The target is a ribosome-binding factor A from a Chloroflexota bacterium, a protein best known for helping the small ribosomal subunit mature. The binder is a designed miniprotein of 90 residues.

Target sequence: MTRRTDRIAGLLQREIGRLTTGRLKDPRLSRFVTIAHVKVSADLGHATVAVTVAGTQDDAREALAGLRSASGYIKRELHQRLNLKRTPELHFVRDTAIEEGDRVLSLLDDIKEQG

Starting binder sequence: SERREKLVLAKVLMLQLLQMPDPGDLDYYEGRARFRARQDGDELVAVLTPKRVSDDGERSPAVVNAVVTADRIDVVRRTRDSVRTRTVPL

Folding the sequences together gives this model.
Amino acid sequence: MTRRTDRIAGLLQREIGRLTTGRLKDPRLSRFVTIAHVKVSADLGHATVAVTVAGTQDDAREALAGLRSASGYIKRELHQRLNLKRTPELHFVRDTAIEEGDRVLSLLDDIKEQG
Amino acid sequence: SERREKLVLAKVLMLQLLQMPDPGDLDYYEGRARFRARQDGDELVAVLTPKRVSDDGERSPAVVNAVVTADRIDVVRRTRDSVRTRTVPL
């Protein structure tokens, strides 16, 4: 059922989030990075990990590079903690959803105020 | 823009606080959380509401709120049993 992939995605989001804030020693990941959501493929072989990064475009580039550099460690930790038959392959992407949704709401409010 | 940058930072802080382990952590979220924000006078007010995916009907999921002022972001995570706060200067 589709709820199984959603449950696994939530567990991955929680555990990857914990690793990025507490266990990884890469300074690119320590304060300005979090996991916005995870989407898992139907066969459970792949997971897209959407990452929210505060800061500049360079900060986002470095955060994604740090996550990719740590992906082997992350996969091993996930395997141990979640006892999965097979840990999905992780694909880190930048989350842009806040930019689109927030822009629309803010513009509507600004237009009403101005006129 | 400055408003957008502040909202991204607020979202990061809210998600980090949502994902922070607690002693006796019985609440967690699975899947996406809904992020909403609005301008309220001189403040930006944001709410992060996780979707509940566990079958544990006895506990509500955490709700995270943020208030962004000119000089700081205040973030609060509330569950039925706990409150956690974080303040970050701008």

Every structure and every outcome below is computed, not measured: a model builds each interface, and the effect on binding is predicted from it.

The site on the target is mixed. Strand residues Val33 to Val38, with Thr52 and Val53, offer a largely nonpolar surface with exposed backbone. On one side lie Asp95, Ile98 and Glu99, greasy and acidic together. On the other, a helix presents Gln13, Arg14, Gly17 and Thr21.

The starting binder lays its first helix across this surface. Its Val8, Leu9, Val12 and Leu15 supply nonpolar packing. Its Arg4 and Lys11 form salt bridges with the target's Glu99 and Asp95, and its Gln16 and Gln19 make hydrogen bonds near the strands. A following loop brings Tyr29 and Arg32 to the target's Gln13 and His37, and Phe35 rests on Ile98. This is the first working design; a substitution joins it only if predicted binding improves.

## R4K

Arg4 sits near the start of the binder's first helix. Could R4K, which keeps the positive charge, weaken the interaction with the target?

Yes, it likely weakens it, so Arg4 stays. In the working design Arg4 forms a salt bridge with the target's Glu99. With Lys4 the model settles on no reliable placement, so there are no new contacts to read. Charge alone seems not to be enough here; the two side chains differ in size and shape, which may matter.

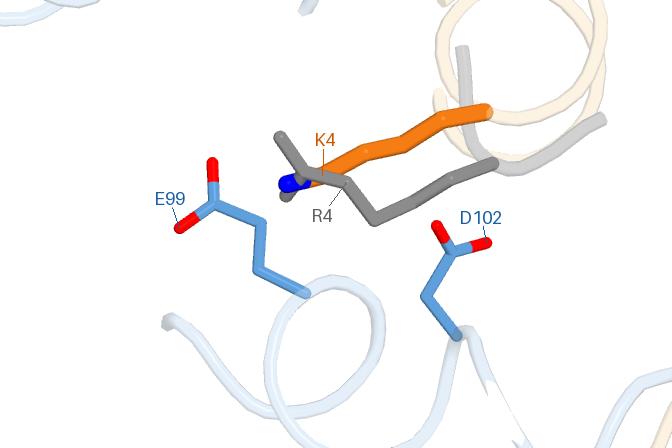
Close-up of R4K, with the old side chain in gray, the new one in orange, and the target's Glu99 and Asp102 in blue. These views use one predicted model apiece and draw its polar contacts as dashes; some don't hold up in repeat predictions, and the text doesn't count them.

## Q16M

Gln16 lies further along the same helix. We would like to know whether the Q16M variant should be considered a downgrade from the working design.

Yes, a predicted downgrade, and Gln16 is kept. Its side chain hydrogen-bonds to the backbone of the target's Arg31 and Val33 and rests against Thr21. Methionine is similar in length but cannot replace those hydrogen bonds, a likely reason for the decline. The variant's own pose is too uncertain to show what Met16 does instead.

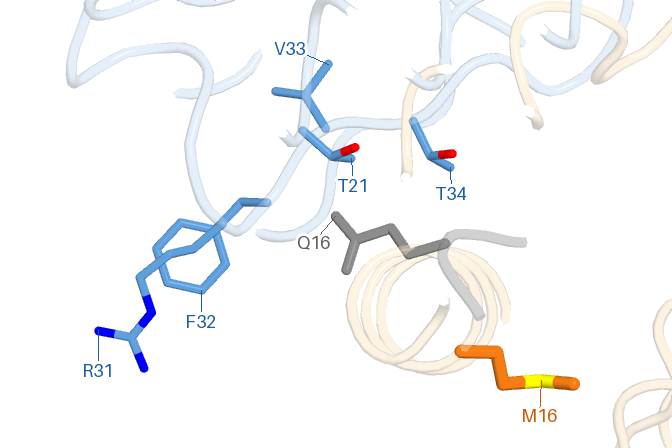
Close-up of Q16M, laid onto the earlier design's pose, with the target's Thr21, Arg31, Phe32, Val33 and Thr34.

## Q19F

Gln19, near the end of the helix, hydrogen-bonds to the target's Thr34 and to the backbone of Ile35. If Q19F were adopted, would it be worth keeping for binding purposes?

Yes, predicted binding improves with it, and Phe19 joins the working design. The hydrogen bonds go, and Phe19 instead packs on the target's Gln13. Elsewhere, Arg4 loses its salt bridge with Glu99 and Arg32 its hydrogen bond to His37. The gain comes despite these losses, perhaps because a broad aromatic ring buries more surface here than glutamine does.

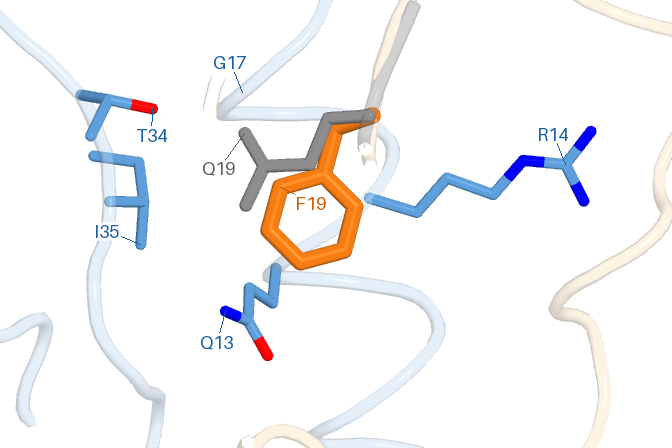
Close-up of Q19F, with the target's Gln13, Arg14, Gly17, Thr34 and Ile35.

## L7E

Leu7 is on the first helix, packed against the target's Leu105. Predict the direction in which L7E shifts affinity for the target.

Downward; affinity likely drops, and by a large margin. Leu7 remains in the working design. The substitution puts a negative charge where one nonpolar side chain met another, and losing that match probably hurts. The variant has no dependable modelled pose, so where Glu7 would go is unknown.

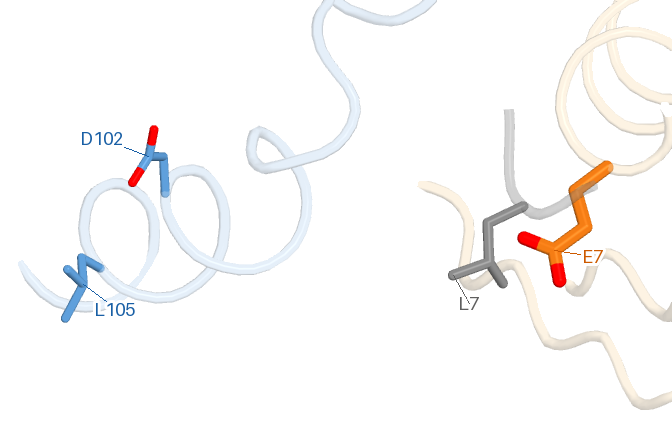
Close-up of L7E, with the target's Asp102 and Leu105.

## D25T

Asp25 is in the loop after the helix and has no steady contact with the target. Is there any binding benefit from D25T?

None; it is a predicted liability, and Asp25 stays. The contacts do not explain why: the old side chain touches nothing on the target, and the variant gives no trustworthy pose. A residue away from the interface can still matter, for instance to the binder's own fold, but nothing here shows that it does.

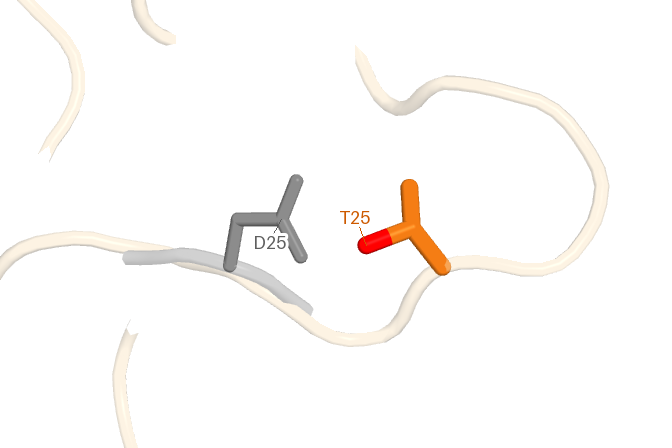
Close-up of D25T, laid onto the earlier design's pose, with no target residue close enough to be drawn.

## R38M and Q39W

These neighbors sit on the binder's first strand, each only grazing the target's Leu105. Does the pair R38M and Q39W, made together, weaken the interaction between the binder and the target?

Yes, it is predicted to weaken the interaction severely, and both original residues stay. More nonpolar surface near a leucine might sound helpful, yet the model finds no firm placement for the pair. The slight original contacts do not account for so large a drop, and with both changed at once, neither can be singled out.

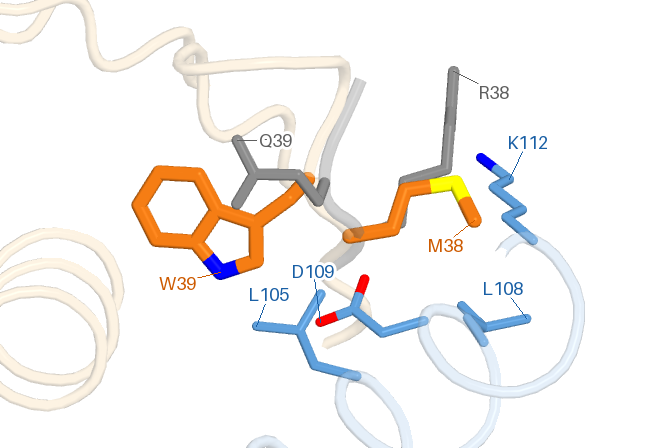
Close-up of R38M and Q39W, laid onto the earlier design's pose, with the target's Leu105, Leu108, Asp109 and Lys112.

## Y29D

Tyr29 is in the loop, brushing the target's Asp6, Gly10, Gln13 and Arg14. Could Y29D weaken the interaction with the target?

Yes, it likely weakens it, and Tyr29 is retained. The tyrosine's contacts are light but spread over four residues. Aspartate is much smaller and has no ring to cover that ground, which may be why it does worse. Its modelled position is too unsure to tell whether it reaches Arg14.

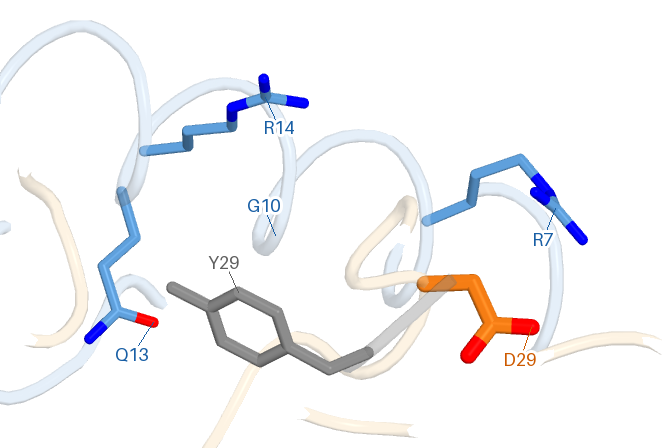
Close-up of Y29D, laid onto the earlier design's pose, with the target's Arg7, Gly10, Gln13 and Arg14.

## L15V and F35D

Leu15, on the helix, packs on the target's Thr34 and Ala36. Phe35, on the first strand, lightly touches Ile98 and Gly101. We would like to know whether the variant carrying both L15V and F35D should be considered a downgrade from the working design.

Yes, a steep predicted downgrade; Leu15 and Phe35 both stay. One substitution trims a nonpolar side chain and the other swaps an aromatic ring for a charge. Both reduce nonpolar cover, a plausible cause, but the design cannot say which does more harm, and its pose is unresolved.

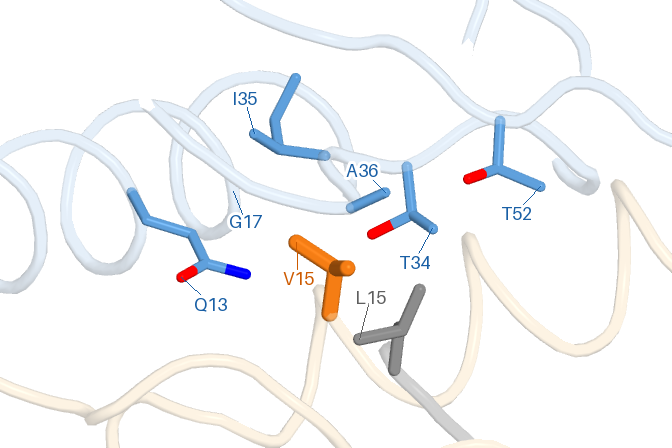
Close-up of L15V, laid onto the earlier design's pose, with the target's Gln13, Gly17, Thr34, Ile35, Ala36 and Thr52.

## R4K and R32N

R4K returns, now alongside Phe19 and paired with a loop substitution. In the working design Arg4 packs on the target's Ile98, while Arg32 packs on His37 and hydrogen-bonds to Gln13 through its own backbone. If R4K and R32N were adopted together, would they be worth keeping for binding purposes?

Yes, predicted binding improves greatly, and both are carried forward. Lys4 packs on Ile98 and Glu99 and hydrogen-bonds to Glu99's backbone. Asn32 packs on Gln13 and His37 and hydrogen-bonds to the backbone of Val38. The pose shifts too, adding a salt bridge from the binder's Lys51 to Asp6 and backbone hydrogen bonds from Gly31 and Ala33. The small, polar asparagine may suit the strand's edge, but the credit belongs to the pair.

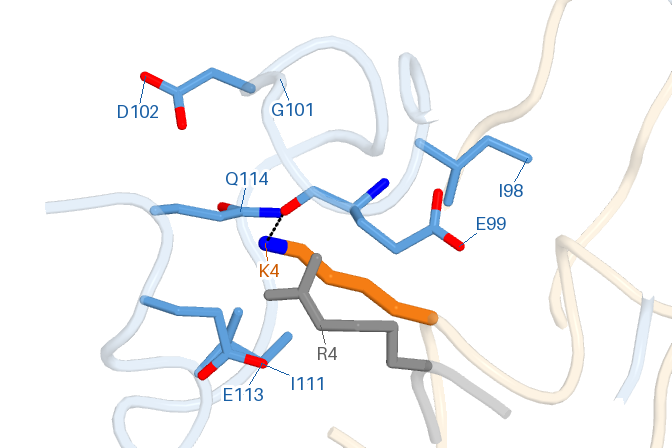
Close-up of R4K, with the target's Ile98, Glu99, Gly101, Asp102, Ile111, Glu113 and Gln114.

## K4R and N32D

The same two positions change again: arginine returns at 4, and aspartate replaces asparagine at 32. Predict the direction in which K4R and N32D together shift affinity for the target.

Downward; affinity likely drops a long way, so Lys4 and Asn32 stay. Arg4 gains a salt bridge with the target's Asp102 but leaves Ile98 and Glu99. Asp32 merely skims His37, without asparagine's hydrogen bond to Val38. The pose moves, and Lys51 loses Asp6. One new charge pair apparently does not repay that network, though the two substitutions cannot be judged apart.

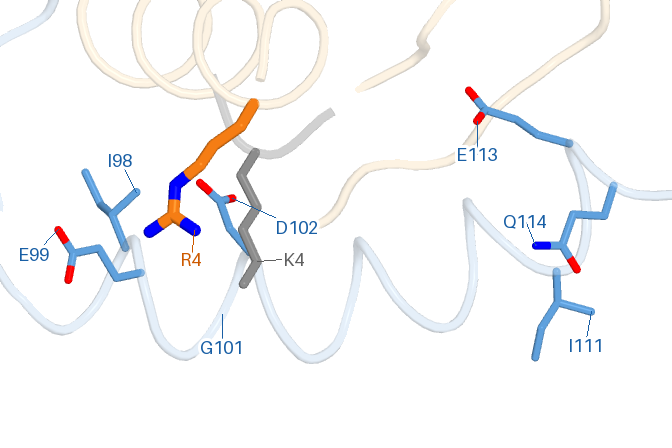
Close-up of K4R, with the target's Ile98, Glu99, Gly101, Asp102, Ile111, Glu113 and Gln114.

## L15F

Leu15 now packs on the target's Thr34 alone. Is there any binding benefit from L15F?

Yes, a predicted benefit, and Phe15 enters the working design. The new ring packs on both Thr34 and Ala36. The likely reason is size: phenylalanine stays nonpolar while covering more of the strand surface than leucine.

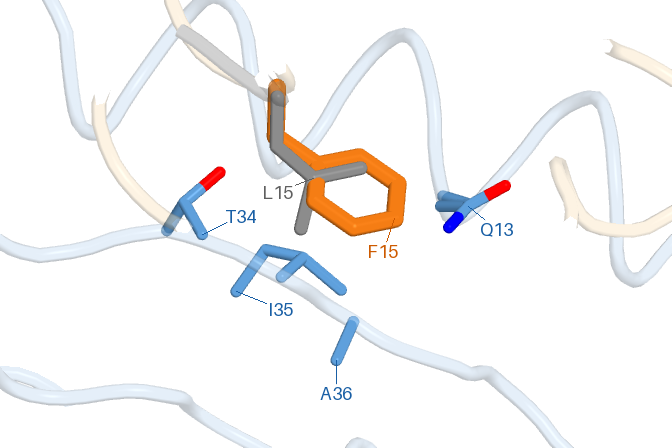
Close-up of L15F, with the target's Gln13, Thr34, Ile35 and Ala36.

## R52Y

Arg52 lies in a loop and has no steady contact with the target. Does R52Y weaken the interaction between the binder and the target?

No, the interaction is predicted to be essentially unaffected, and the working design keeps Arg52. Tyr52 makes no steady contact either. Nearby, Lys51 loses its salt bridge with the target's Asp6, while Tyr29 comes to pack on Arg14. That small exchange fits a result that hardly moves.

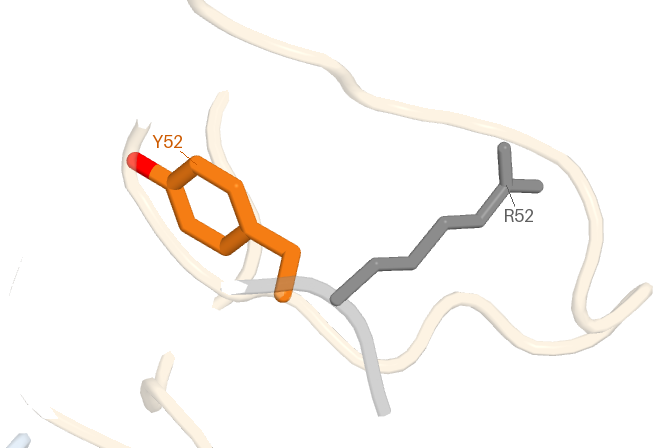
Close-up of R52Y, with no target residue close enough to be drawn.

## Q16S

Position 16 comes up again, this time with a short polar side chain. Gln16 still hydrogen-bonds to the backbone of the target's Arg31 and Val33. Could Q16S weaken the interaction with the target?

Yes, it likely weakens it greatly, and Gln16 stays. Ser16 has no steady contact with the target. The pose shifts, and Lys4 and Leu9 lose their packing on Ile98 and Ala54. Serine is polar like glutamine but much shorter, so it probably cannot reach the same backbone.

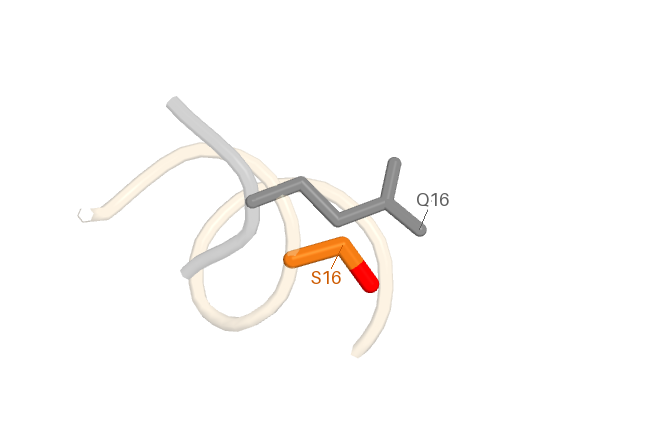
Close-up of Q16S, with the old binder laid onto the new pose and no target residue close enough to be drawn.

## K11Y

Lys11, mid-helix, forms a salt bridge with the target's Asp95 and packs on Ile98. We would like to know whether the K11Y variant should be considered a downgrade from the working design.

Yes, a large predicted downgrade, and Lys11 remains. Tyr11 packs well enough, on Ala36, Thr52 and Ile98, but it has no positive charge to pair with Asp95. Lys4 and Leu7 also lose their packing on Ile98, and Asn32 its packing on Gln13. The missing charge is a reasonable explanation; extra aromatic contact does not make up for it.

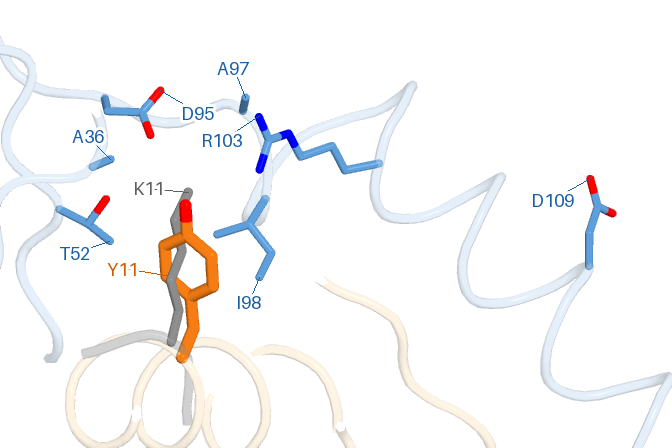
Close-up of K11Y, with the target's Ala36, Thr52, Asp95, Ala97, Ile98, Arg103 and Asp109.

## L26Q

Leu26, in the loop, just grazes the target's Arg14. If L26Q were adopted, would it be worth keeping for binding purposes?

Not especially; predicted binding barely changes, and Leu26 stays. Gln26 makes no steady contact. The pose shifts: Lys4 loses its hydrogen bond to Glu99's backbone and Lys51 its salt bridge with Asp6, while Gln16, Tyr28 and Tyr29 gain packing on Thr21, Leu11 and Arg14. Those gains and losses may roughly cancel.

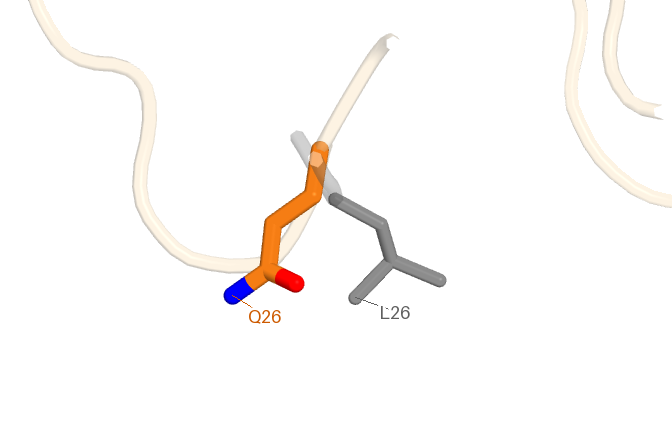
Close-up of L26Q, with the old binder laid onto the new pose and no target residue close enough to be drawn.

## Q16E

Glutamate is about as long as glutamine but carries a negative charge. Predict the direction in which Q16E shifts affinity for the target.

Downward; affinity likely drops, and Gln16 is kept. Glu16 loses the hydrogen bonds to the backbone of Arg31 and Val33 and finds no steady contact in their place. Tyr29 gains packing on Arg14, evidently too little to compensate. Similar length is not sufficient; the neutral amide appears to matter.

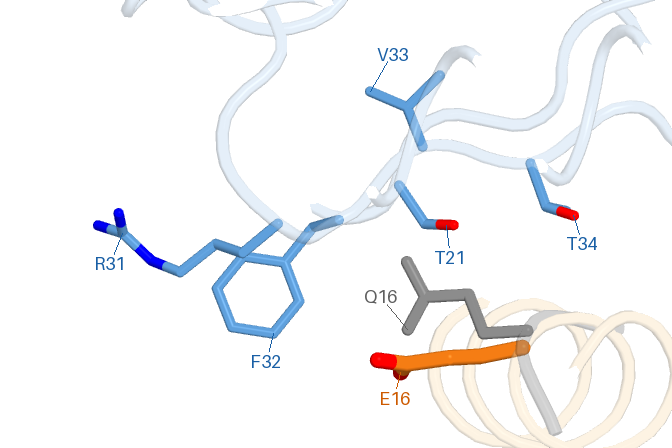
Close-up of Q16E, with the target's Thr21, Arg31, Phe32, Val33 and Thr34.

## What this target wants from a binder

The overall best is the working design that carries R4K, L15F, Q19F and R32N, predicted to bind far better than the start.

Final binder sequence: SERKEKLVLAKVLMFQLLFMPDPGDLDYYEGNARFRARQDGDELVAVLTPKRVSDDGERSPAVVNAVVTADRIDVVRRTRDSVRTRTVPL

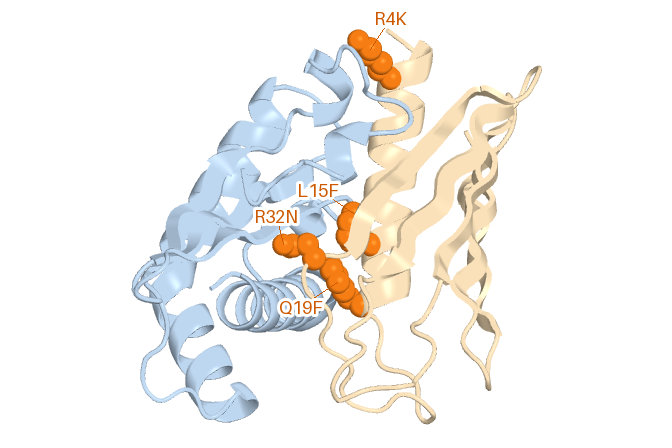
The whole final complex, with the target in pale blue, the binder in pale orange, and the side chains that differ from the start as orange spheres.

The predictions favor a helix that meets the target's strands with nonpolar side chains. Val8 and Val12 pack there throughout but were never varied. At 15 and 19, phenylalanine is favored over the original leucine and glutamine. At 7, leucine is favored over glutamate beside the greasy surface.

Between these, a few polar positions look demanding. Position 16 wants glutamine, long and neutral, to hydrogen-bond to the backbone of Arg31 and Val33; methionine, serine and glutamate all fare worse. Position 11 wants lysine, which pairs with Asp95 while packing on Ile98.

Lysine at 4 and asparagine at 32 work well together, but their separate shares are unknown, and R4K alone did worse in the original binder. In the loop, Tyr29 is favored over aspartate. Asp25 is also best left alone, for reasons the contacts do not reveal, while positions 26 and 52 tolerate the changes tried. The salt bridge from Lys51 to Asp6 seems dispensable, since it vanishes in both of those variants with little predicted cost.

What to avoid, on these predictions, is acid at 7 or 16, a short side chain at 16, and trading Lys11's charge for an aromatic ring. The paired changes at 15 and 35, and at 38 and 39, also warn against disturbing those regions, without showing which residue is to blame.